# Stepwise Editing of a Three-Helix Minibinder against SsrA-Binding Protein

The target is SsrA-binding protein from a candidate bacterial phylum.

Target sequence: MPVIAENRKAYHEYFVEEELEAGIKLLGHEVKACKTQGASLVGSHVRVFKDEAYVLGMKIPVFAKAGNVTSYDQERTRKLLMRRGEINTIIGALSRKGFTAVPLKLYTDRDLIKIKIGIVRGKKEYDKREELKKREQLREIQREAKG

Starting binder sequence, the first reference: GREERIRRELARLRRQLRAIVREFDRTGIASDELVERFLEVVTGAARAAKQSEELKEAFERLWAAMDELSERMAEAERRQ

Here is the predicted structure of the unmutated complex.
């Protein structure tokens, strides 16, 4: 399956807890741009609005042969095509502290453009929690009398 | 410089969102046109947030307001 874009920074910054495959509602010229020029997932994430899932901040360039591009926003918010149960999974995950949803990969499958969404947990928050645990353990050791 | 430009964009997005809220308060209807205007604010907020960590609290307040309107629109649709 040809990969259009991969969010390598996300794999570095997050622990991936779960993956969901989704369709994505694209304009015709966006499909052509994805297949010939690519896209960027850097800084993008998933949110739910009005009980539907959207990818925010994904950038799809102007297709080189597109006729009407003067009003096109390359970073427009785009609807994900997912089953209701999958959207509910994202809603539940986003309600948990330290969790978010990000696009991991944009690819083609049988000529359809698909996007893999990761339900992820930030490594920064994990590192801070572990650091706090270490400080608490060290303070207990220091409080205990030592000969 | 860059921070001032981002602050002006944030102010503009807030004004746009308030106008959407006022229209929804008046009609109770999450029309397709209103949803499209809402998604345009979402686009702008996501773009602006990429450009500044220094304005994190201000963007968090904008996101909270957008989430609140989103929930109200979902409730209105479910009652139809």
């Amino acid at each position: 399956m040809p990969v259009i874009a991969e969010n390598r920074k996300a794999y570095h910054e997050y622990f991936v807890e779960e993956e969901l495959e989704a369709g994505i509602k694209l304009l015709g010229h966006e499909v052509k741009a994805c297949k010939t020029q690519g896209a960027s997932l850097v800084g993008s994430h998933v949110r739910v609005f009005k009980d539907e899932a959207y990818v925010l901040g994904m950038k799809i360039p102007v297709f080189a042969k597109a006729g009407n591009v003067t009003s096109y926003d390359q970073e427009r918010t785009r609807k994900l095509l997912m089953r209701r149960g999958e959207i509910n999974t994202i809603i539940g995950a986003l309600s948990r502290k330290g969790f978010t949803a990000v696009p991991l990969k944009l690819y083609t499958d049988r000529d359809l453009i698909k996007i893999k969404i990761g339900i992820v947990r930030g490594k920064k928050e994990y590192d801070k929690r572990e650091e706090l645990k270490k400080r608490e353990q060290l303070r207990e050791i220091q409080r205990e009398a030592k000969g | 410089g860059r921070e001032e430009r981002i602050r002006r964009e944030l102010a503009r997005l807030r004004r746009q969102l308030r106008a959407i809220v006022r229209e929804f308060d008046r009609t109770g209807i999450a029309s397709d046109e209103l949803v499209e205007r809402f998604l345009e604010v979402v686009t702008g907020a996501a773009r602006a947030a990429k450009q500044s960590e220094e304005l994190k609290e201000a963007f968090e307040r904008l996101w909270a307001a957008m989430d609140e309107l989103s929930e109200r629109m979902a409730e209105a649709e479910r009652r139809q």

Every structure and every outcome below is computed by a structure prediction model; none is measured in an assay.

Step 1. When you put Trp63Asp/Ser70Ala into the binder, predicted affinity for the target falls by a large margin, and the reference stays as it was. Both positions are on helix 3. In the reference, binder Trp63 packs against target Arg47 and Leu56, while Ser70 packs on target Phe49 and its side chain hydrogen bonds to the backbone of target Lys50. With the edits, the model no longer places the binder confidently, so no new contacts can be read. A likely reason is that a small, charged aspartate cannot replace a large aromatic ring beside Leu56, though the two edits are not separated here.

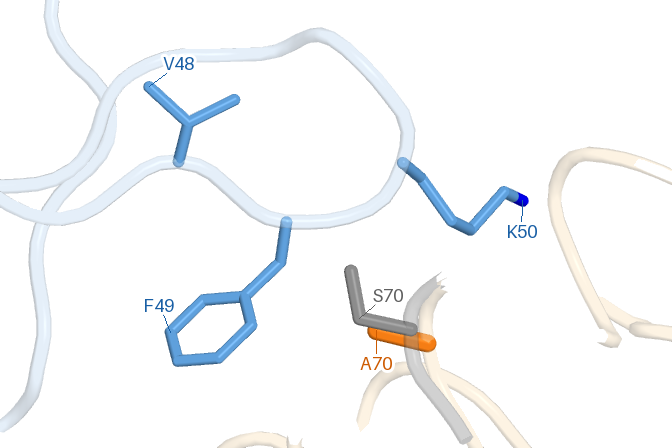
Close-up of Ser70Ala, with the old side chain in gray, the new one in orange and target residues Val48, Phe49 and Lys50 in blue. These views use one predicted model apiece and draw its polar contacts as dashes; the text follows the consensus of the predictions, so the two can differ.

Step 2. Phe38Trp/Thr43Ile, compared with the reference, is predicted to reduce affinity for the target greatly, so neither edit is kept. Both residues lie on helix 2. Phe38 packs on target Phe49; Thr43 packs on target Arg76 and hydrogen bonds to both the backbone and the side chain of target Thr77. The edited binder has no trustworthy placement. Isoleucine has no hydroxyl with which to keep the Thr77 hydrogen bonds, which may contribute, but the larger ring at 38 could matter as well.

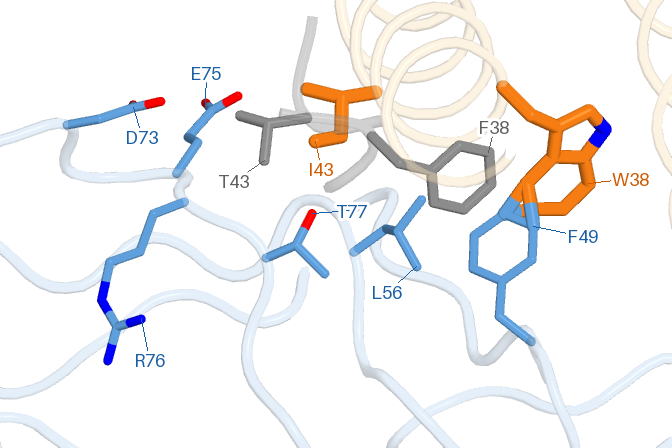
Close-up of Thr43Ile and Phe38Trp, with target residues Phe49, Leu56, Asp73, Glu75, Arg76 and Thr77.

Step 3. Summary for Arg47Phe: a predicted setback, plain in size, and the reference is unchanged. Binder Arg47, on helix 2, forms salt bridges with target Asp73 and Glu75. Phenylalanine in its place makes only marginal contact with Glu75, and binder Lys50 also loses its packing on target Gly43. The probable cause is charge: an uncharged ring cannot pair with two acidic residues.

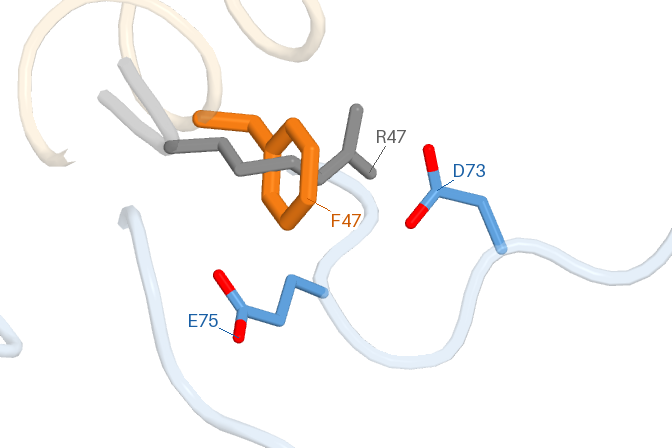
Close-up of Arg47Phe, with target residues Asp73 and Glu75.

Step 4. When you put Glu77Phe into the binder, predicted affinity for the target falls sharply; the edit is dropped. Glu77, on helix 3, packs on target Lys50 and forms a salt bridge with it. After the edit the model finds no reliable placement. Since this edit is made alone, the loss belongs to position 77, and the missing negative charge opposite Lys50 is a reasonable explanation.

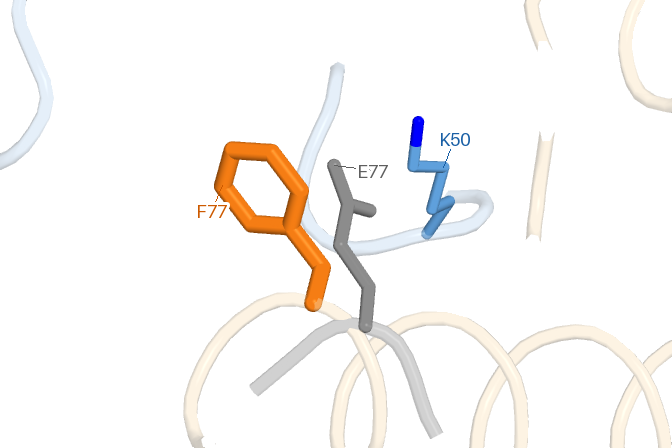
Close-up of Glu77Phe, with target residue Lys50.

Step 5. Val21Ile, compared with the reference, is predicted to preserve affinity for the target, and the reference carries on without it. Position 21 is on helix 1 and has no steady contact with the target before or after. The edit adds only a little hydrophobic bulk away from the interface, which fits the lack of effect.

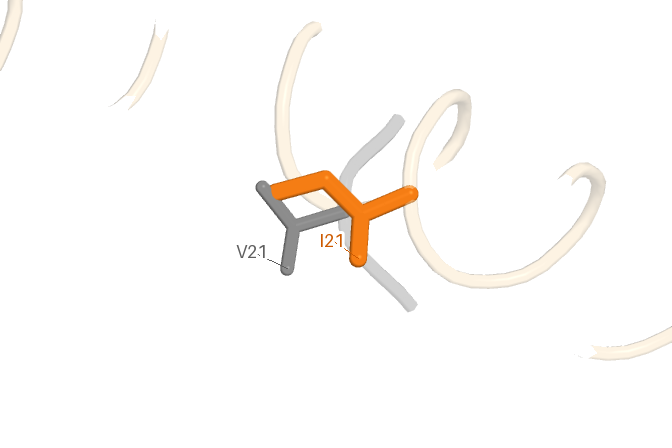
Close-up of Val21Ile, with no target residue near enough to be drawn.

Step 6. Summary for Asp67Phe/Ala74Glu: a large predicted setback, with nothing carried forward. Both positions are on helix 3. Asp67 forms a salt bridge with target Arg47, and Ala74 packs on target Lys50. The edited complex has no confident arrangement to inspect. Phenylalanine cannot keep the charge pairing with Arg47, which may be part of the problem; the share due to Ala74Glu is unknown.

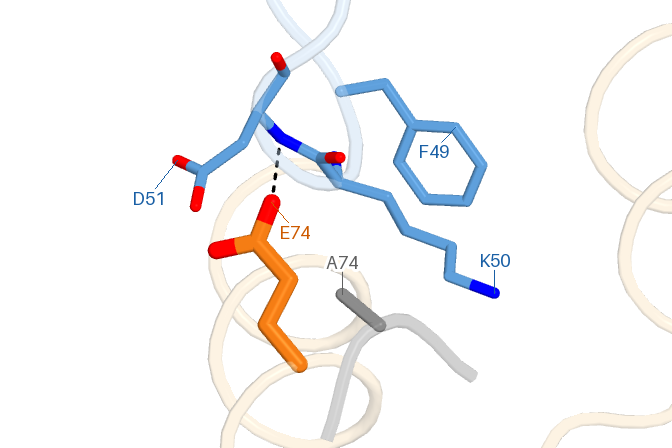
Close-up of Ala74Glu, with target residues Phe49, Lys50 and Asp51.

Step 7. When you put Phe38Leu/Lys50Arg into the binder, predicted affinity for the target falls plainly, and the reference stands. Both edits are on helix 2. Leu38 loses the steady contact that Phe38 has with target Phe49. Binder Lys50 packs on target Gly43 and hydrogen bonds through its side chain to the backbone of target Gly57; Arg50 gives these up for a salt bridge with target Glu75. Ala46 also loses its packing on target Leu56. The smaller, non-aromatic leucine may explain the lost Phe49 contact, but the pair does not show which edit does the harm.

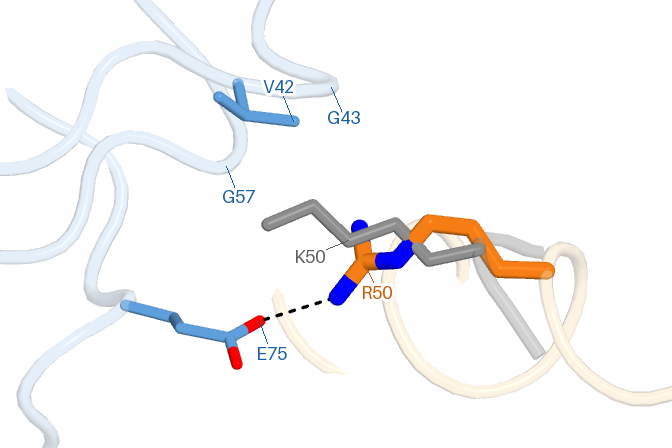
Close-up of Lys50Arg, with target residues Val42, Gly43, Gly57 and Glu75.

Step 8. Thr43Ile/Arg47Ala, compared with the reference, is predicted to reduce affinity for the target greatly, and both edits are set aside. These helix 2 residues supply the hydrogen bonds to target Thr77 and the salt bridges to target Asp73 and Glu75. No dependable pose remains afterwards. Alanine, like the phenylalanine of step 3, carries no charge to offer the acidic pair, a likely factor alongside the change at 43.

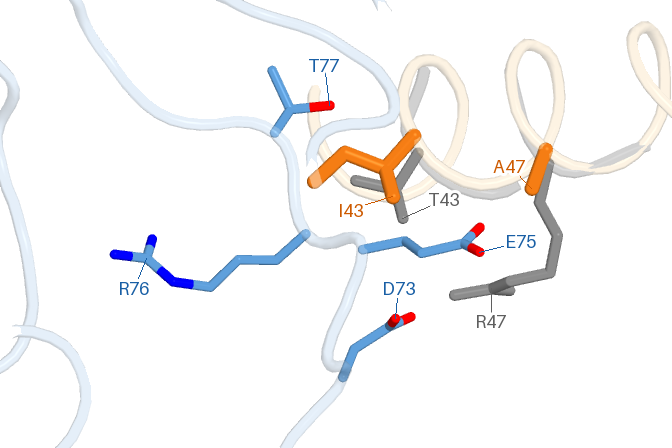
Close-up of Thr43Ile and Arg47Ala, laid onto the earlier design's pose, with target residues Asp73, Glu75, Arg76 and Thr77.

Step 9. Summary for Arg78Lys: a neutral change by prediction, and the reference keeps its arginine. Position 78 is on helix 3, where arginine forms a salt bridge with target Asp51. Lysine forms the same one. Both side chains are long and positively charged, which probably explains why they are interchangeable here.

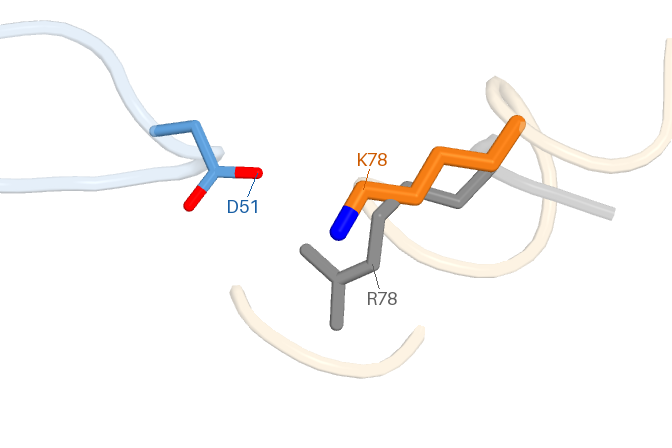
Close-up of Arg78Lys, with target residue Asp51.

Step 10. When you put Val35Ala/Thr43Trp into the binder, predicted affinity for the target falls by a wide margin; the reference does not change. On helix 2, Val35 packs on target Lys50, and Thr43 makes its contacts with target Arg76 and Thr77. The edited version cannot be placed with confidence. Tryptophan is far bulkier than threonine and may not fit in its place, although the trimmed side chain at 35 could also contribute.

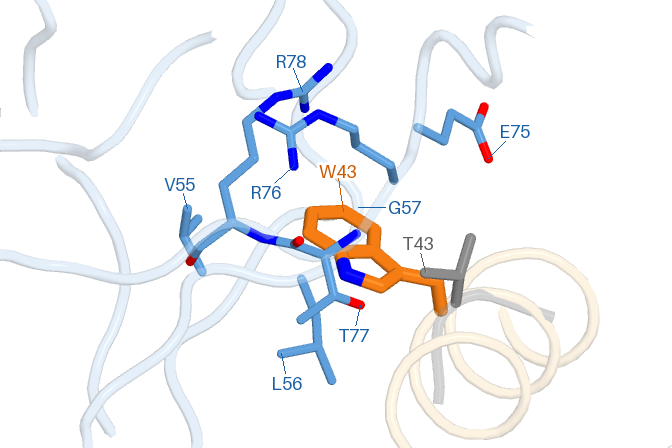
Close-up of Thr43Trp, laid onto the earlier design's pose, with target residues Val55, Leu56, Gly57, Glu75, Arg76, Thr77 and Arg78.

Step 11. Leu39Thr/Lys50Trp, compared with the reference, is predicted to reduce affinity for the target severely, so both are discarded. Leu39, on helix 2, packs on target Tyr54, while binder Lys50 on the same helix contacts target Gly43 and the backbone of Gly57. Again no credible pose results. Threonine is smaller and more polar than leucine, which may weaken the packing on Tyr54; the effect of Trp50 cannot be told apart from it.

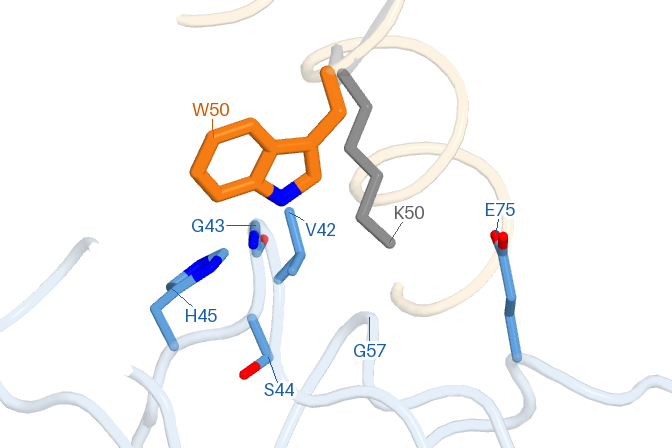
Close-up of Lys50Trp, laid onto the earlier design's pose, with target residues Val42, Gly43, Ser44, His45, Gly57 and Glu75.

Step 12. Summary for Leu69Phe: a predicted improvement, plain in size, and the edited binder becomes the new reference. Position 69 is on helix 3 and has no steady target contact with either side chain. The only listed change is a loss, as binder Lys50 stops packing on target Gly43. The contacts therefore do not explain the gain.

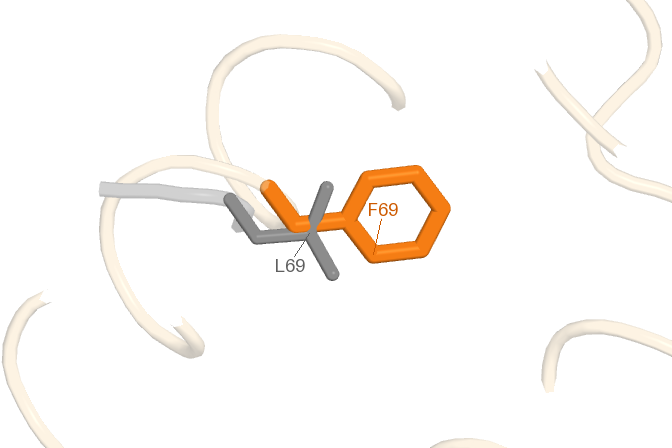
Close-up of Leu69Phe, with no target residue near enough to be drawn.

Step 13. When you put Trp63Phe into the binder, predicted affinity for the target holds, and the reference keeps Trp63. Phenylalanine on helix 3 still packs on target Arg47 and Leu56. Elsewhere, binder Lys50 gains a salt bridge with target Glu75, while Ser70 loses its hydrogen bond to the backbone of target Lys50. Both side chains are aromatic and hydrophobic, which probably accounts for the shared packing.

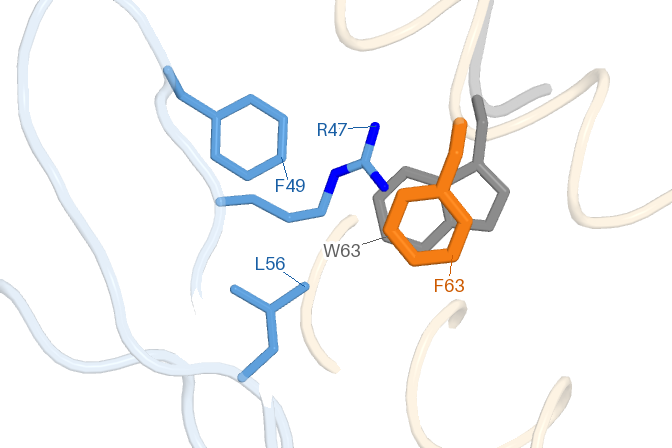
Close-up of Trp63Phe, with target residues Arg47, Phe49 and Leu56.

Step 14. Val42Met/Glu77Gln, compared with the reference, is predicted to reduce affinity for the target plainly, and neither edit is adopted. On helix 2, Met42 packs on target Phe49 and Leu56 just as Val42 does. On helix 3, Gln77 replaces a salt bridge to target Lys50 with a hydrogen bond. Other contacts appear: Leu39 packs on target Phe49, the backbone of Thr43 hydrogen bonds to target Thr77, and binder Lys50 packs on target Gly43. Glutamine's missing charge may outweigh these, but the edits are not tested separately.

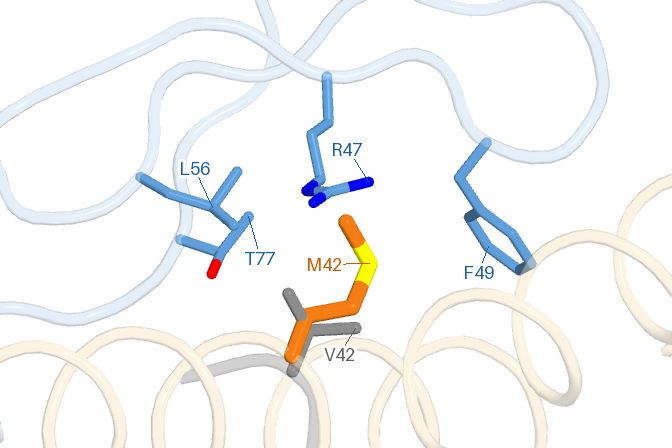
Close-up of Val42Met, with target residues Arg47, Phe49, Leu56 and Thr77.

Step 15. Summary for Lys50Arg/Trp63Phe: a plain predicted improvement, and both edits enter the reference. On helix 2, binder Lys50 hydrogen bonds through its side chain to the backbone of target Gly43; Arg50 instead forms a salt bridge with target Glu75, despite sitting near the like charge of target Lys59. On helix 3, Phe63 keeps the packing on target Arg47 and Leu56, and Ser70 loses its hydrogen bond to the backbone of target Lys50. Because Trp63Phe alone is neutral in step 13, the gain probably depends on Arg50, by itself or together with Phe63.

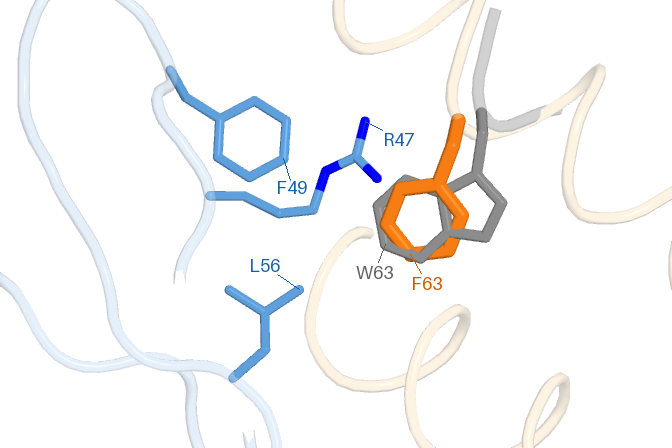
Close-up of Trp63Phe, with target residues Arg47, Phe49 and Leu56.

Step 16. When you put Ala46Phe/Asp67Glu into the binder, predicted affinity for the target rises plainly, and the pair is carried forward. On helix 2, Ala46 touches only target Leu56, whereas Phe46 packs on target His45, Leu56 and Gly57. On helix 3, Asp67 gives up a salt bridge with target Arg47, and Glu67 packs on target Phe49 instead. Ser70 regains its hydrogen bond to the backbone of target Lys50, and both Ser70 and Glu77 now pack on that lysine; binder Arg47 loses packing on target Glu75. The larger surface of Phe46 is a plausible source of the gain, but Asp67Glu is not isolated.

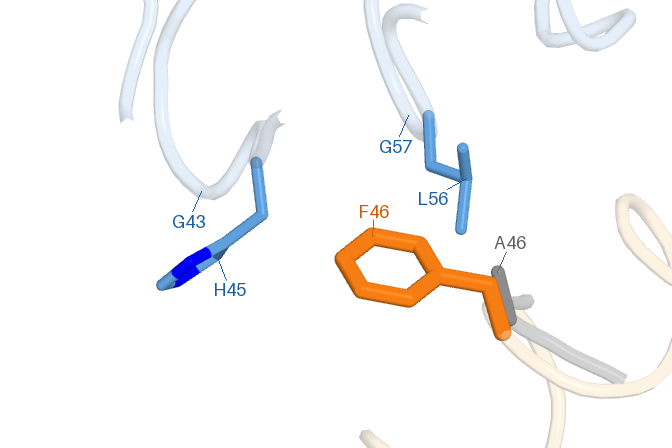
Close-up of Ala46Phe, with target residues Gly43, His45, Leu56 and Gly57.

The best design is the reference after step 16. It carries Ala46Phe, Lys50Arg, Trp63Phe, Asp67Glu and Leu69Phe, and is predicted to bind far better than the starting binder.

Best binder sequence: GREERIRRELARLRRQLRAIVREFDRTGIASDELVERFLEVVTGAFRAARQSEELKEAFERLFAAMEEFSERMAEAERRQ

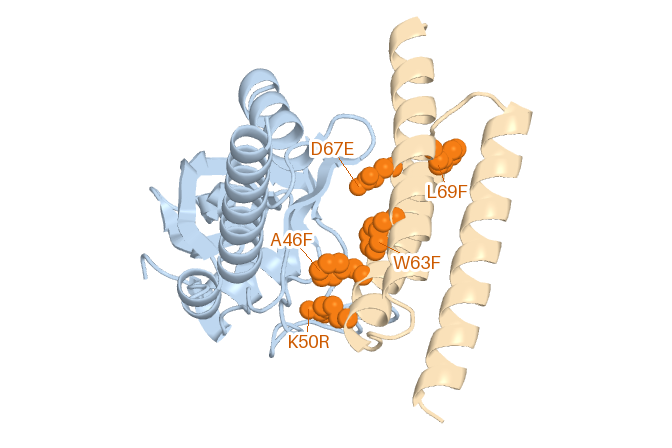
The whole complex, target in pale blue and binder in pale orange, with side chains that differ from the starting binder as orange spheres.

## What this target wants from a binder

The predictions favor a binder whose helices 2 and 3 match charge with charge and cover the hydrophobic patch between. Position 47 needs a positive side chain for target Asp73 and Glu75, and an uncharged one is best avoided. Arginine at 50 can also reach Glu75, though its benefit appears only alongside Phe63. Position 77 favors glutamate facing target Lys50: phenylalanine alone is very costly, and glutamine is worse in a pair. Position 78 accepts either arginine or lysine opposite Asp51.

Around target Phe49 and Leu56, the predictions favor an aromatic residue at 63, phenylalanine at 38 and, more tentatively, phenylalanine at 46. Threonine suits 43, where every replacement tried does badly, though always beside another edit. Position 67 is acidic in every reference, but its preference is never tested alone. Leu39 and Val35 are likewise changed only in pairs, so keeping them is the cautious choice. Finally, Leu69Phe shows that a residue without steady target contact can still matter to the prediction, for reasons the contacts leave open.